A tryptophan on a strand near the C-terminus is the most distinctive residue of this site on CdiI, from Pseudomonas aeruginosa. The rest of the site combines nonpolar and aromatic side chains with loops rich in acidic residues, and it faces an 84-residue minibinder. However plausible, the structures and binding effects described here are computed, not measured.

Target sequence: MPERVGLSGWAWRSSSPVAVISRSLDEMVGICGDFELSEDGLDEFHFAVYRYVGKYFLLLRYFNYPGEGDVFMHDGEFDSEALFGFLSGIGLSESDVSWMLREGNG

Starting binder sequence: GPIIVYVIAPFPGDPDSNEKVLILYDVYRNGEFIQTLPHPVPAKPQTIRKRIRLNNAKETDELIVKVSVITQDGKKEQIAEFKN

The predicted pose of the binder on its target:
């Protein structure tokens, strides 16, 4: 069961997108709860960090790029079974995912 | 005010594919990587168009956007690069 954790667990290590979610922010809040706010040198964003099967997952959605949310994993930690289990565990199905990495190390 | 980088990048694609690929926009500000923006598109041949808006950038900033394609099997290839 994915566990919501604080940003310190993410540690901002090198990461890559592994999936894109085709649900709006409001729909995501209804499915998996509220998101936190932050910003970087690009824009303000909503985010959530989860721990699942010893791995971290970042959900990220920039304010000025509406329509889709992004899922990141740390580089070298990609595992397709872990990604499927994470998405399912937070309440999403394949129909909610517009793109998903299936192989490689992300 | 916001600065916009316009990406217009030909993508050769695969005319026979019914799958999607992910376009990655790696954004650099004054030589420092900021973040990757993902953009799913059909795998078919097309021109990739994207407006990348940087709300906190200054007019004197050097902005670079590297455009790559990644397939579901994890192969990544840079297809373009844009500078303000």
């Amino acid at each position: 069961m994915p566990e919501r954790v604080g940003l310190s667990g993410w540690a901002w290590r090198s990461s890559s997108p592994v999936a894109v979610i085709s649900r709006s922010l409001d729909e995501m809040v209804g499915i998996c709860g509220d998101f936190e706010l932050s910003e970087d040198g690009l824009d303000e964003f909503h985010f959530a960090v989860y721990r699942y099967v010893g791995k971290y997952f970042l959900l990220l959605r920039y304010f000025n790029y509406p329509g889709e949310g992004d899922v990141f994993m740390h580089d070298g930690e990609f595992d397709s079974e872990a990604l499927f289990g994470f998405l399912s565990g937070i309440g999403l199905s394949e129909s909610d995912v517009s793109w998903m990495l299936r192989e490689g190390n992300g | 005010g916001p600065i916009i980088v316009y990406v217009i990048a030909p993508f050769p694609g695969d005319p026979d594919s019914n799958e999607k690929v992910l376009i990655l926009y790696d954004v650099y500000r004054n030589g420092e990587f900021i973040q990757t923006l993902p953009h799913p598109v059909p795998a078919k041949p097309q021109t990739i168009r994207k407006r990348i808006r940087l709300n906190n950038a200054k007019e004197t900033d050097e902005l670079i956007v590297k455009v790559s394609v990644i397939t579901q099997d994890g192969k990544k290839e840079q297809i373009a690069e844009f500078k303000n």

Every mutation is in the binder, and each variant is compared with the parent sequence, meaning the best design at that point.

With p.Pro40Leu, the binder is predicted to bind far more weakly than the parent sequence. Pro40, on binder strand 3, rests against target Val20 and Trp99. Leucine keeps Trp99 but trades Val20 for Ser98, and binder residues 35 to 37 lose some packing. The compact proline ring probably helps seat the whole strand.

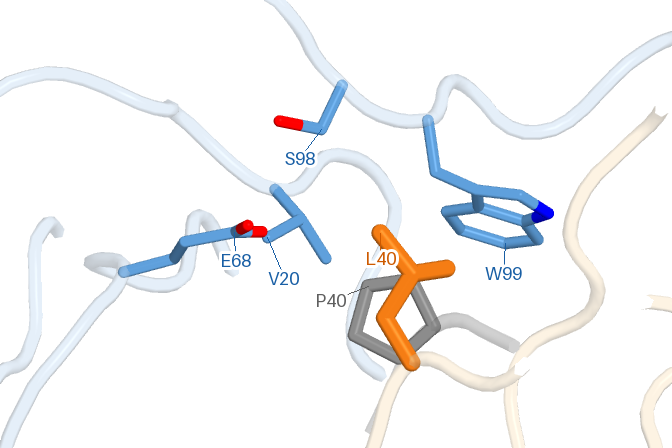
Binder p.Pro40Leu, with the old side chain gray, the new one orange, and target Val20, Glu68, Ser98 and Trp99 blue. Throughout, dashed lines are the polar contacts of just the one model drawn; only those that persist from model to model count as bonds in the text.

The mutation p.Gln72Met underperforms the parent sequence by a wide predicted margin. From a binder loop, Gln72 lies against target Trp99 and Arg102, hydrogen-bonds to the Met100 backbone, and pairs its own backbone with Arg102 and Glu103. Methionine holds no stable contact, and a new salt bridge from binder Glu19 to target Arg102 apparently cannot compensate.

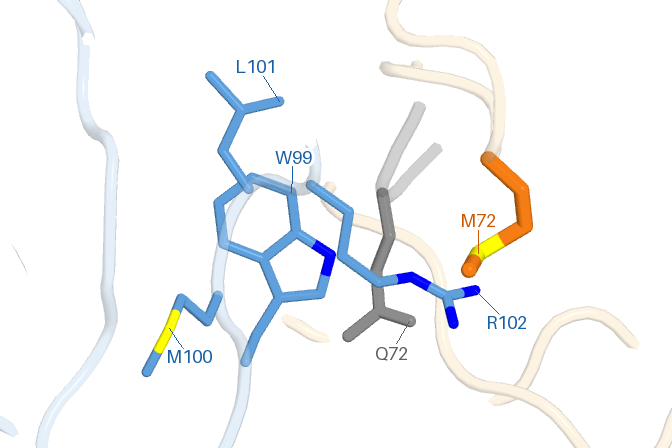
Binder p.Gln72Met beside target Trp99, Met100, Leu101 and Arg102.

When p.Leu22Tyr is introduced, the modelled complex is much weaker. Leu22, on binder strand 2, contacts target Pro17 and Trp99. The variant cannot be placed reliably on the target, which suggests that a larger ring with a polar tip fits this nonpolar space poorly.

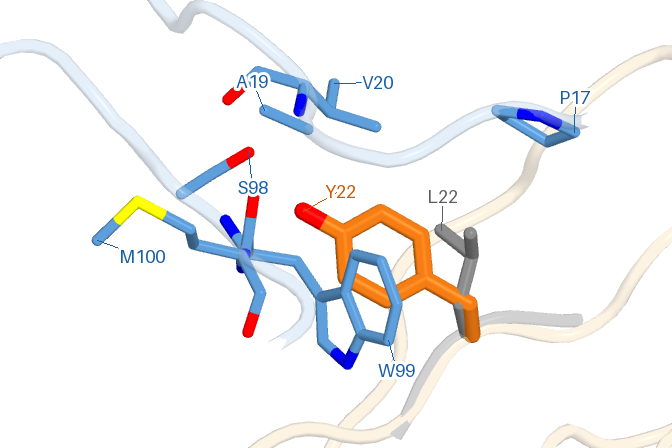
Binder p.Leu22Tyr laid onto the parent's pose, near target Pro17, Val20 and Trp99.

The p.Pro40Arg variant is expected to bind far more weakly than the parent sequence. Where proline met target Val20 and Trp99, arginine yields no dependable binding arrangement. Since leucine also fares badly, the likely requirement is proline's shape, beyond simple hydrophobicity.

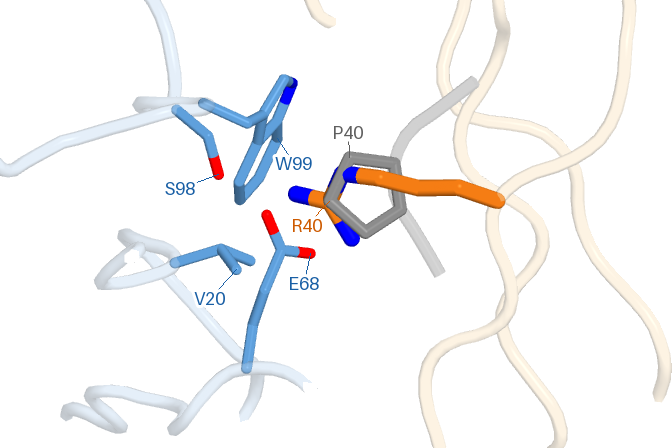
Binder p.Pro40Arg with target Val20, Glu68, Ser98 and Trp99.

For p.Asn56Tyr, the predicted standing is far below the parent sequence. Asn56, in a binder loop, only grazes the target loop from Glu39 to Leu42, yet tyrosine leaves the binding mode uncertain. A lightly engaged position may still lack room for an aromatic ring.

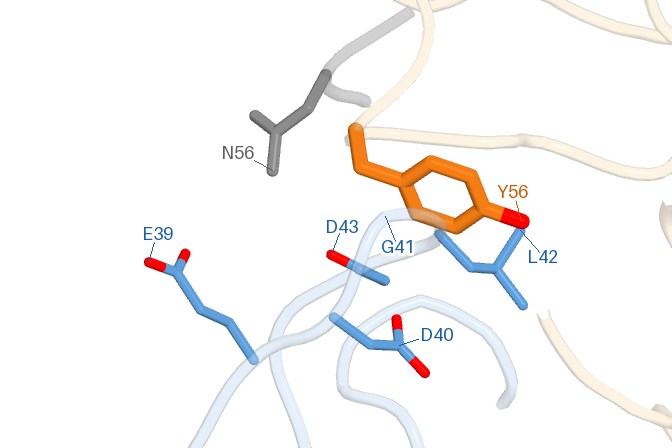
Binder p.Asn56Tyr laid onto the parent's pose, along target Glu39 to Asp43.

Introducing p.Lys20Ile makes the computed complex much weaker. Lys20, on binder strand 2, makes only glancing contact with target Ser98 and Trp99, and the isoleucine variant has no well-defined placement. Such sparse contacts do not explain so large a loss.

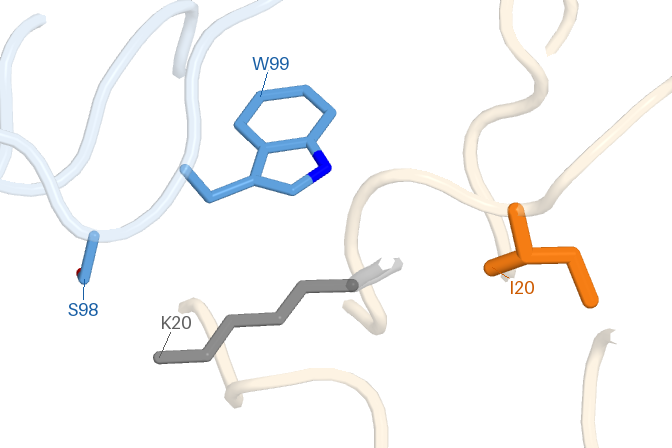
Binder p.Lys20Ile laid onto the parent's pose, beside target Ser98 and Trp99.

With p.Arg53Gln, the binder is predicted to bind more strongly than the parent sequence. Arg53, on binder strand 4, makes a backbone hydrogen bond to target Tyr65, and with glutamine that bonding extends to Asn64. Binder Gln35 also gains hydrogen bonds to target Asp40 and Asp43, although strand 3 gives up some packing. The benefit may come from better seating against these target loops. This mutation is carried forward.

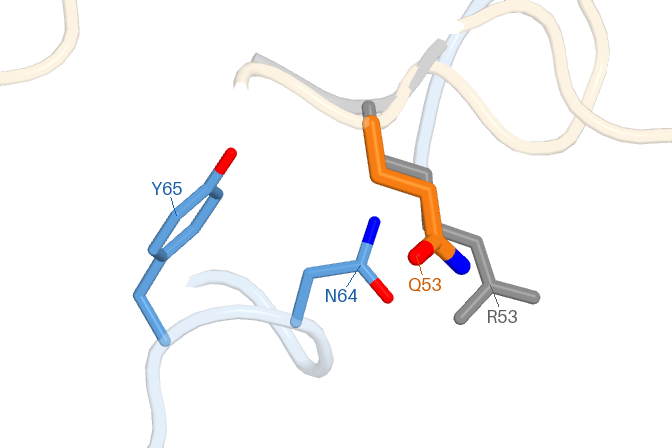
Binder p.Arg53Gln next to target Asn64 and Tyr65.

The mutation p.Asn56Trp is computed to fall far short of the new parent sequence. In that parent, binder Asn56 leans on target Leu42 and shares a backbone hydrogen bond with it. Tryptophan gives no trustworthy model of the complex, again suggesting that a bulky ring is hard to accommodate.

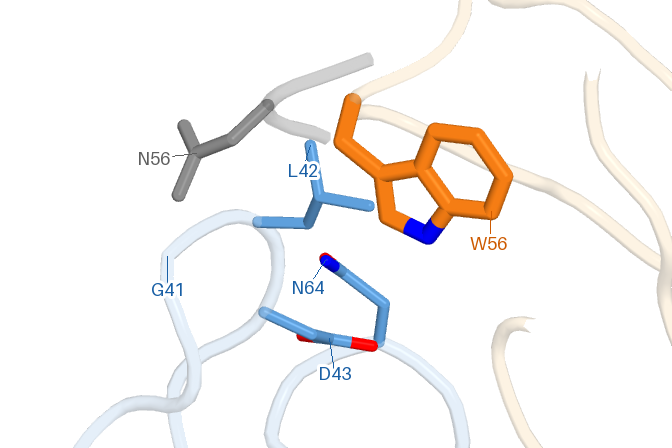
Binder p.Asn56Trp with target Gly41, Leu42, Asp43 and Asn64.

When p.Ile70Leu is introduced, the predicted complex is tighter. Either side chain reaches target Trp99 from binder strand 5, but with leucine, binder Lys20 adds a backbone hydrogen bond to that tryptophan. Binder Thr36 also regains target Pro17, and binder Pro40 meets target Glu68. Moving the side-chain branch away from the backbone may let the binder settle better around Trp99. The mutation joins p.Arg53Gln in the parent sequence.

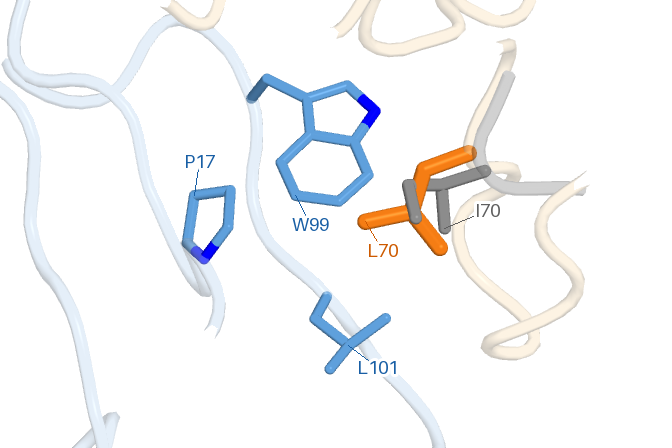
Binder p.Ile70Leu near target Pro17, Trp99 and Leu101.

The p.Gln35Lys variant is expected to bind more strongly than the parent sequence. Gln35, on binder strand 3, hydrogen-bonds to target Asp40 and Asp43 and touches Tyr62. Lysine forms salt bridges with those aspartates, keeps Tyr62 and adds Leu42. Its positive tip plausibly suits the acidic loop while its hydrocarbon stem covers the nonpolar neighbours. This mutation is also kept.

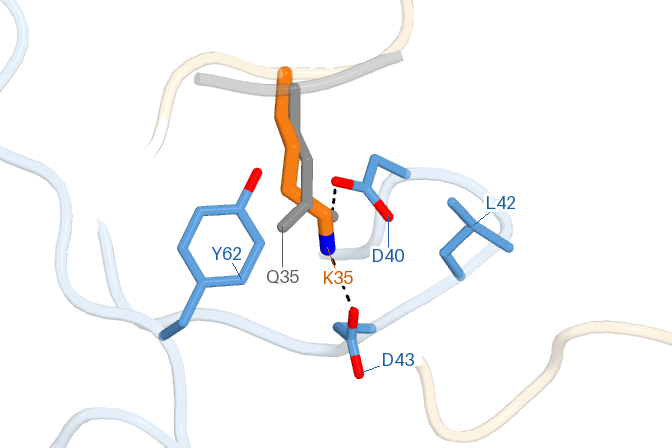
Binder p.Gln35Lys among target Asp40, Leu42, Asp43 and Tyr62.

For p.Pro38Ala, the predicted standing roughly matches the parent sequence. Pro38, on binder strand 3, contacts target Pro17, Asp70 and Phe72, whereas alanine reaches only Pro17. New packing between binder Leu22 and target Val20 may offset the loss. The parent retains proline.

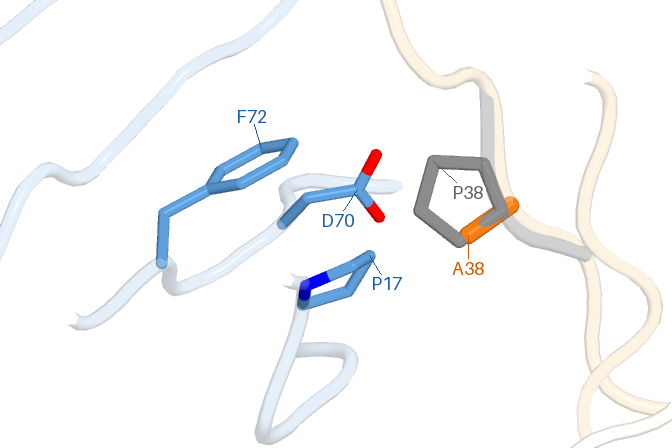
Binder p.Pro38Ala facing target Pro17, Asp70 and Phe72.

Introducing p.Gln72Val leaves the modelled complex about as tight as before. Valine loses the hydrogen bond to target Met100 but preserves the packing against Trp99 and Arg102 and the backbone pairing with Arg102 and Glu103. Methionine, tried in an earlier parent, lost these as well, so they probably matter more than the glutamine amide. Binder Gln72 stays.

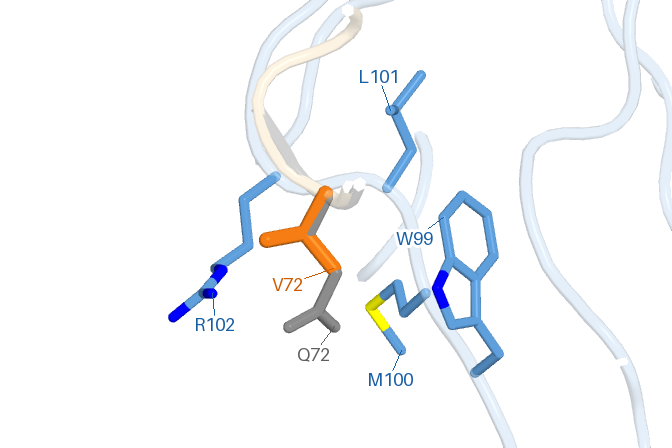
Binder p.Gln72Val beside target Trp99, Met100, Leu101 and Arg102.

With p.Lys50Asp, the binder is predicted to bind about as strongly as the parent sequence. Lys50, on binder strand 4, lies against target Tyr65, while the shorter aspartate has no lasting target contact. That packing seems dispensable, but the mutation is not adopted.

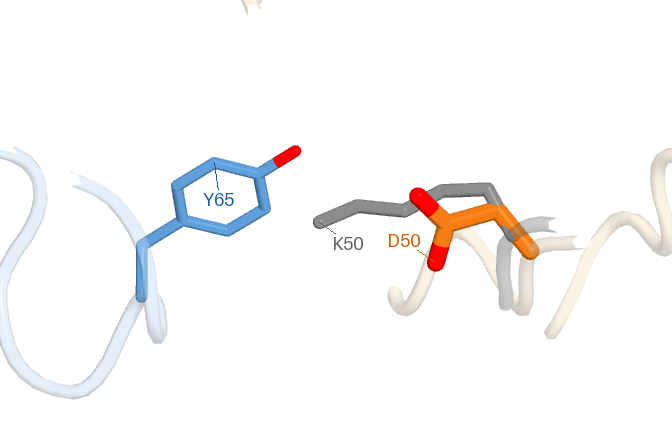
Binder p.Lys50Asp and target Tyr65.

The mutation p.Asn56Trp, now in a binder carrying Leu70 and Lys35, is predicted to underperform the parent sequence. Tryptophan touches target Leu42 and hydrogen-bonds to Asp43, but forfeits asparagine's backbone bond to Leu42. Binder Arg29 also loses target Gly41 and Leu42, and binder Lys20 loses its bond to target Trp99. The ring appears to fit only at the expense of other interactions.

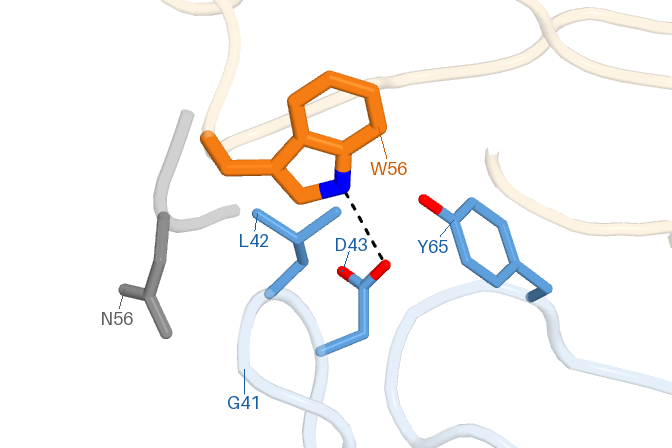
Binder p.Asn56Trp with target Gly41, Leu42, Asp43 and Tyr65.

When p.Asp73Ser is introduced, the computed strength of the complex is essentially no different. Both side chains, in a binder loop, merely brush target Glu103 and Gly104, so the charge probably counts for little. The parent keeps aspartate.

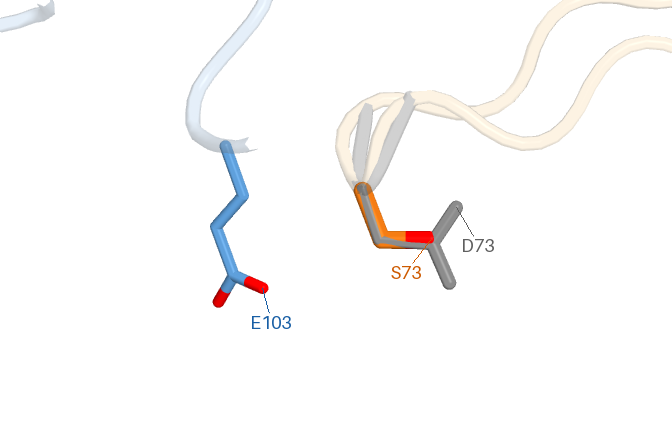
Binder p.Asp73Ser and target Glu103.

The p.Lys50Glu variant is expected to bind about as well as the parent sequence. Glutamate only skims target Tyr65, where lysine rested against it. As with aspartate, reversing the charge seems harmless here, and the parent is unchanged.

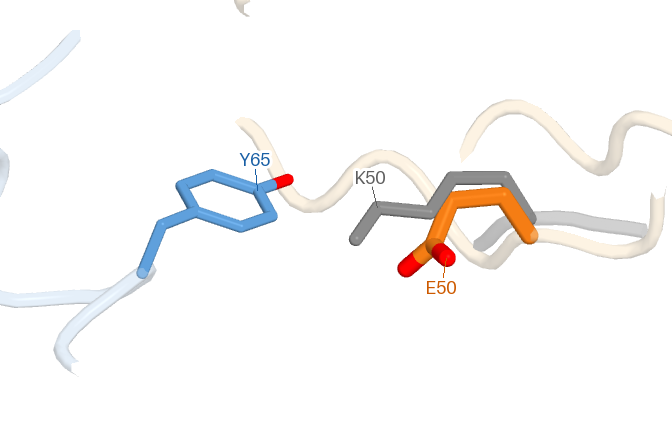
Binder p.Lys50Glu and target Tyr65.

For p.Asn56Lys, the predicted standing is about level with the parent sequence. Lysine keeps the binder loop's packing and backbone bond with target Leu42, adds contact with Gly41, and forms a salt bridge with Glu44. A flexible chain evidently fits better than the rings, although the salt bridge brings no clear gain, perhaps because water competes for it. The mutation is not retained.

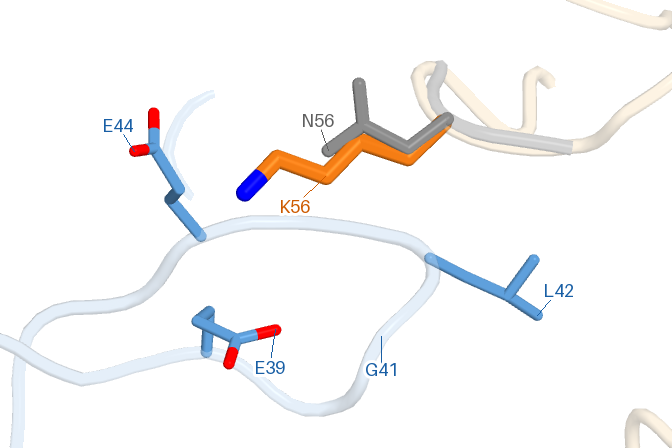
Binder p.Asn56Lys near target Glu39, Gly41, Leu42 and Glu44.

The best design of the series is p.Gln35Lys + p.Arg53Gln + p.Ile70Leu. It is predicted to bind far better than the start, and its interface is modelled with confidence.

Final binder sequence: GPIIVYVIAPFPGDPDSNEKVLILYDVYRNGEFIKTLPHPVPAKPQTIRKRIQLNNAKETDELIVKVSVLTQDGKKEQIAEFKN

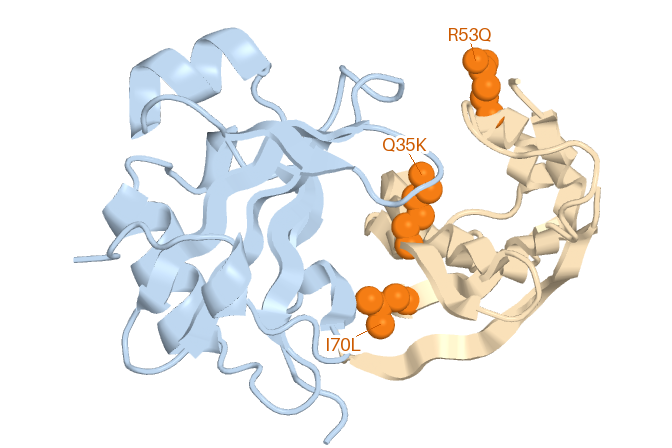
The whole final complex, with the target pale blue, the binder pale orange, and side chains that differ from the start as orange spheres.

The predictions favor a binder that covers target Pro17, Val20 and Trp99 with closely fitted nonpolar side chains: leucine at binder positions 22 and 70, and proline at 40. Nearby, binder position 72 should preserve backbone pairing with target Arg102 and Glu103, as glutamine and valine do. Across the site, they favor lysine at binder position 35 against target Asp40 and Asp43, and glutamine at 53, whose backbone meets target Asn64 and Tyr65. At binder position 56, asparagine or lysine maintains the backbone bond to target Leu42.

The predictions argue against aromatic rings at binder positions 22 and 56, leucine or arginine at 40, methionine at 72, and isoleucine in place of Lys20. Binder positions 38, 50 and 73 tolerate the mutations tried, with no clear predicted gain.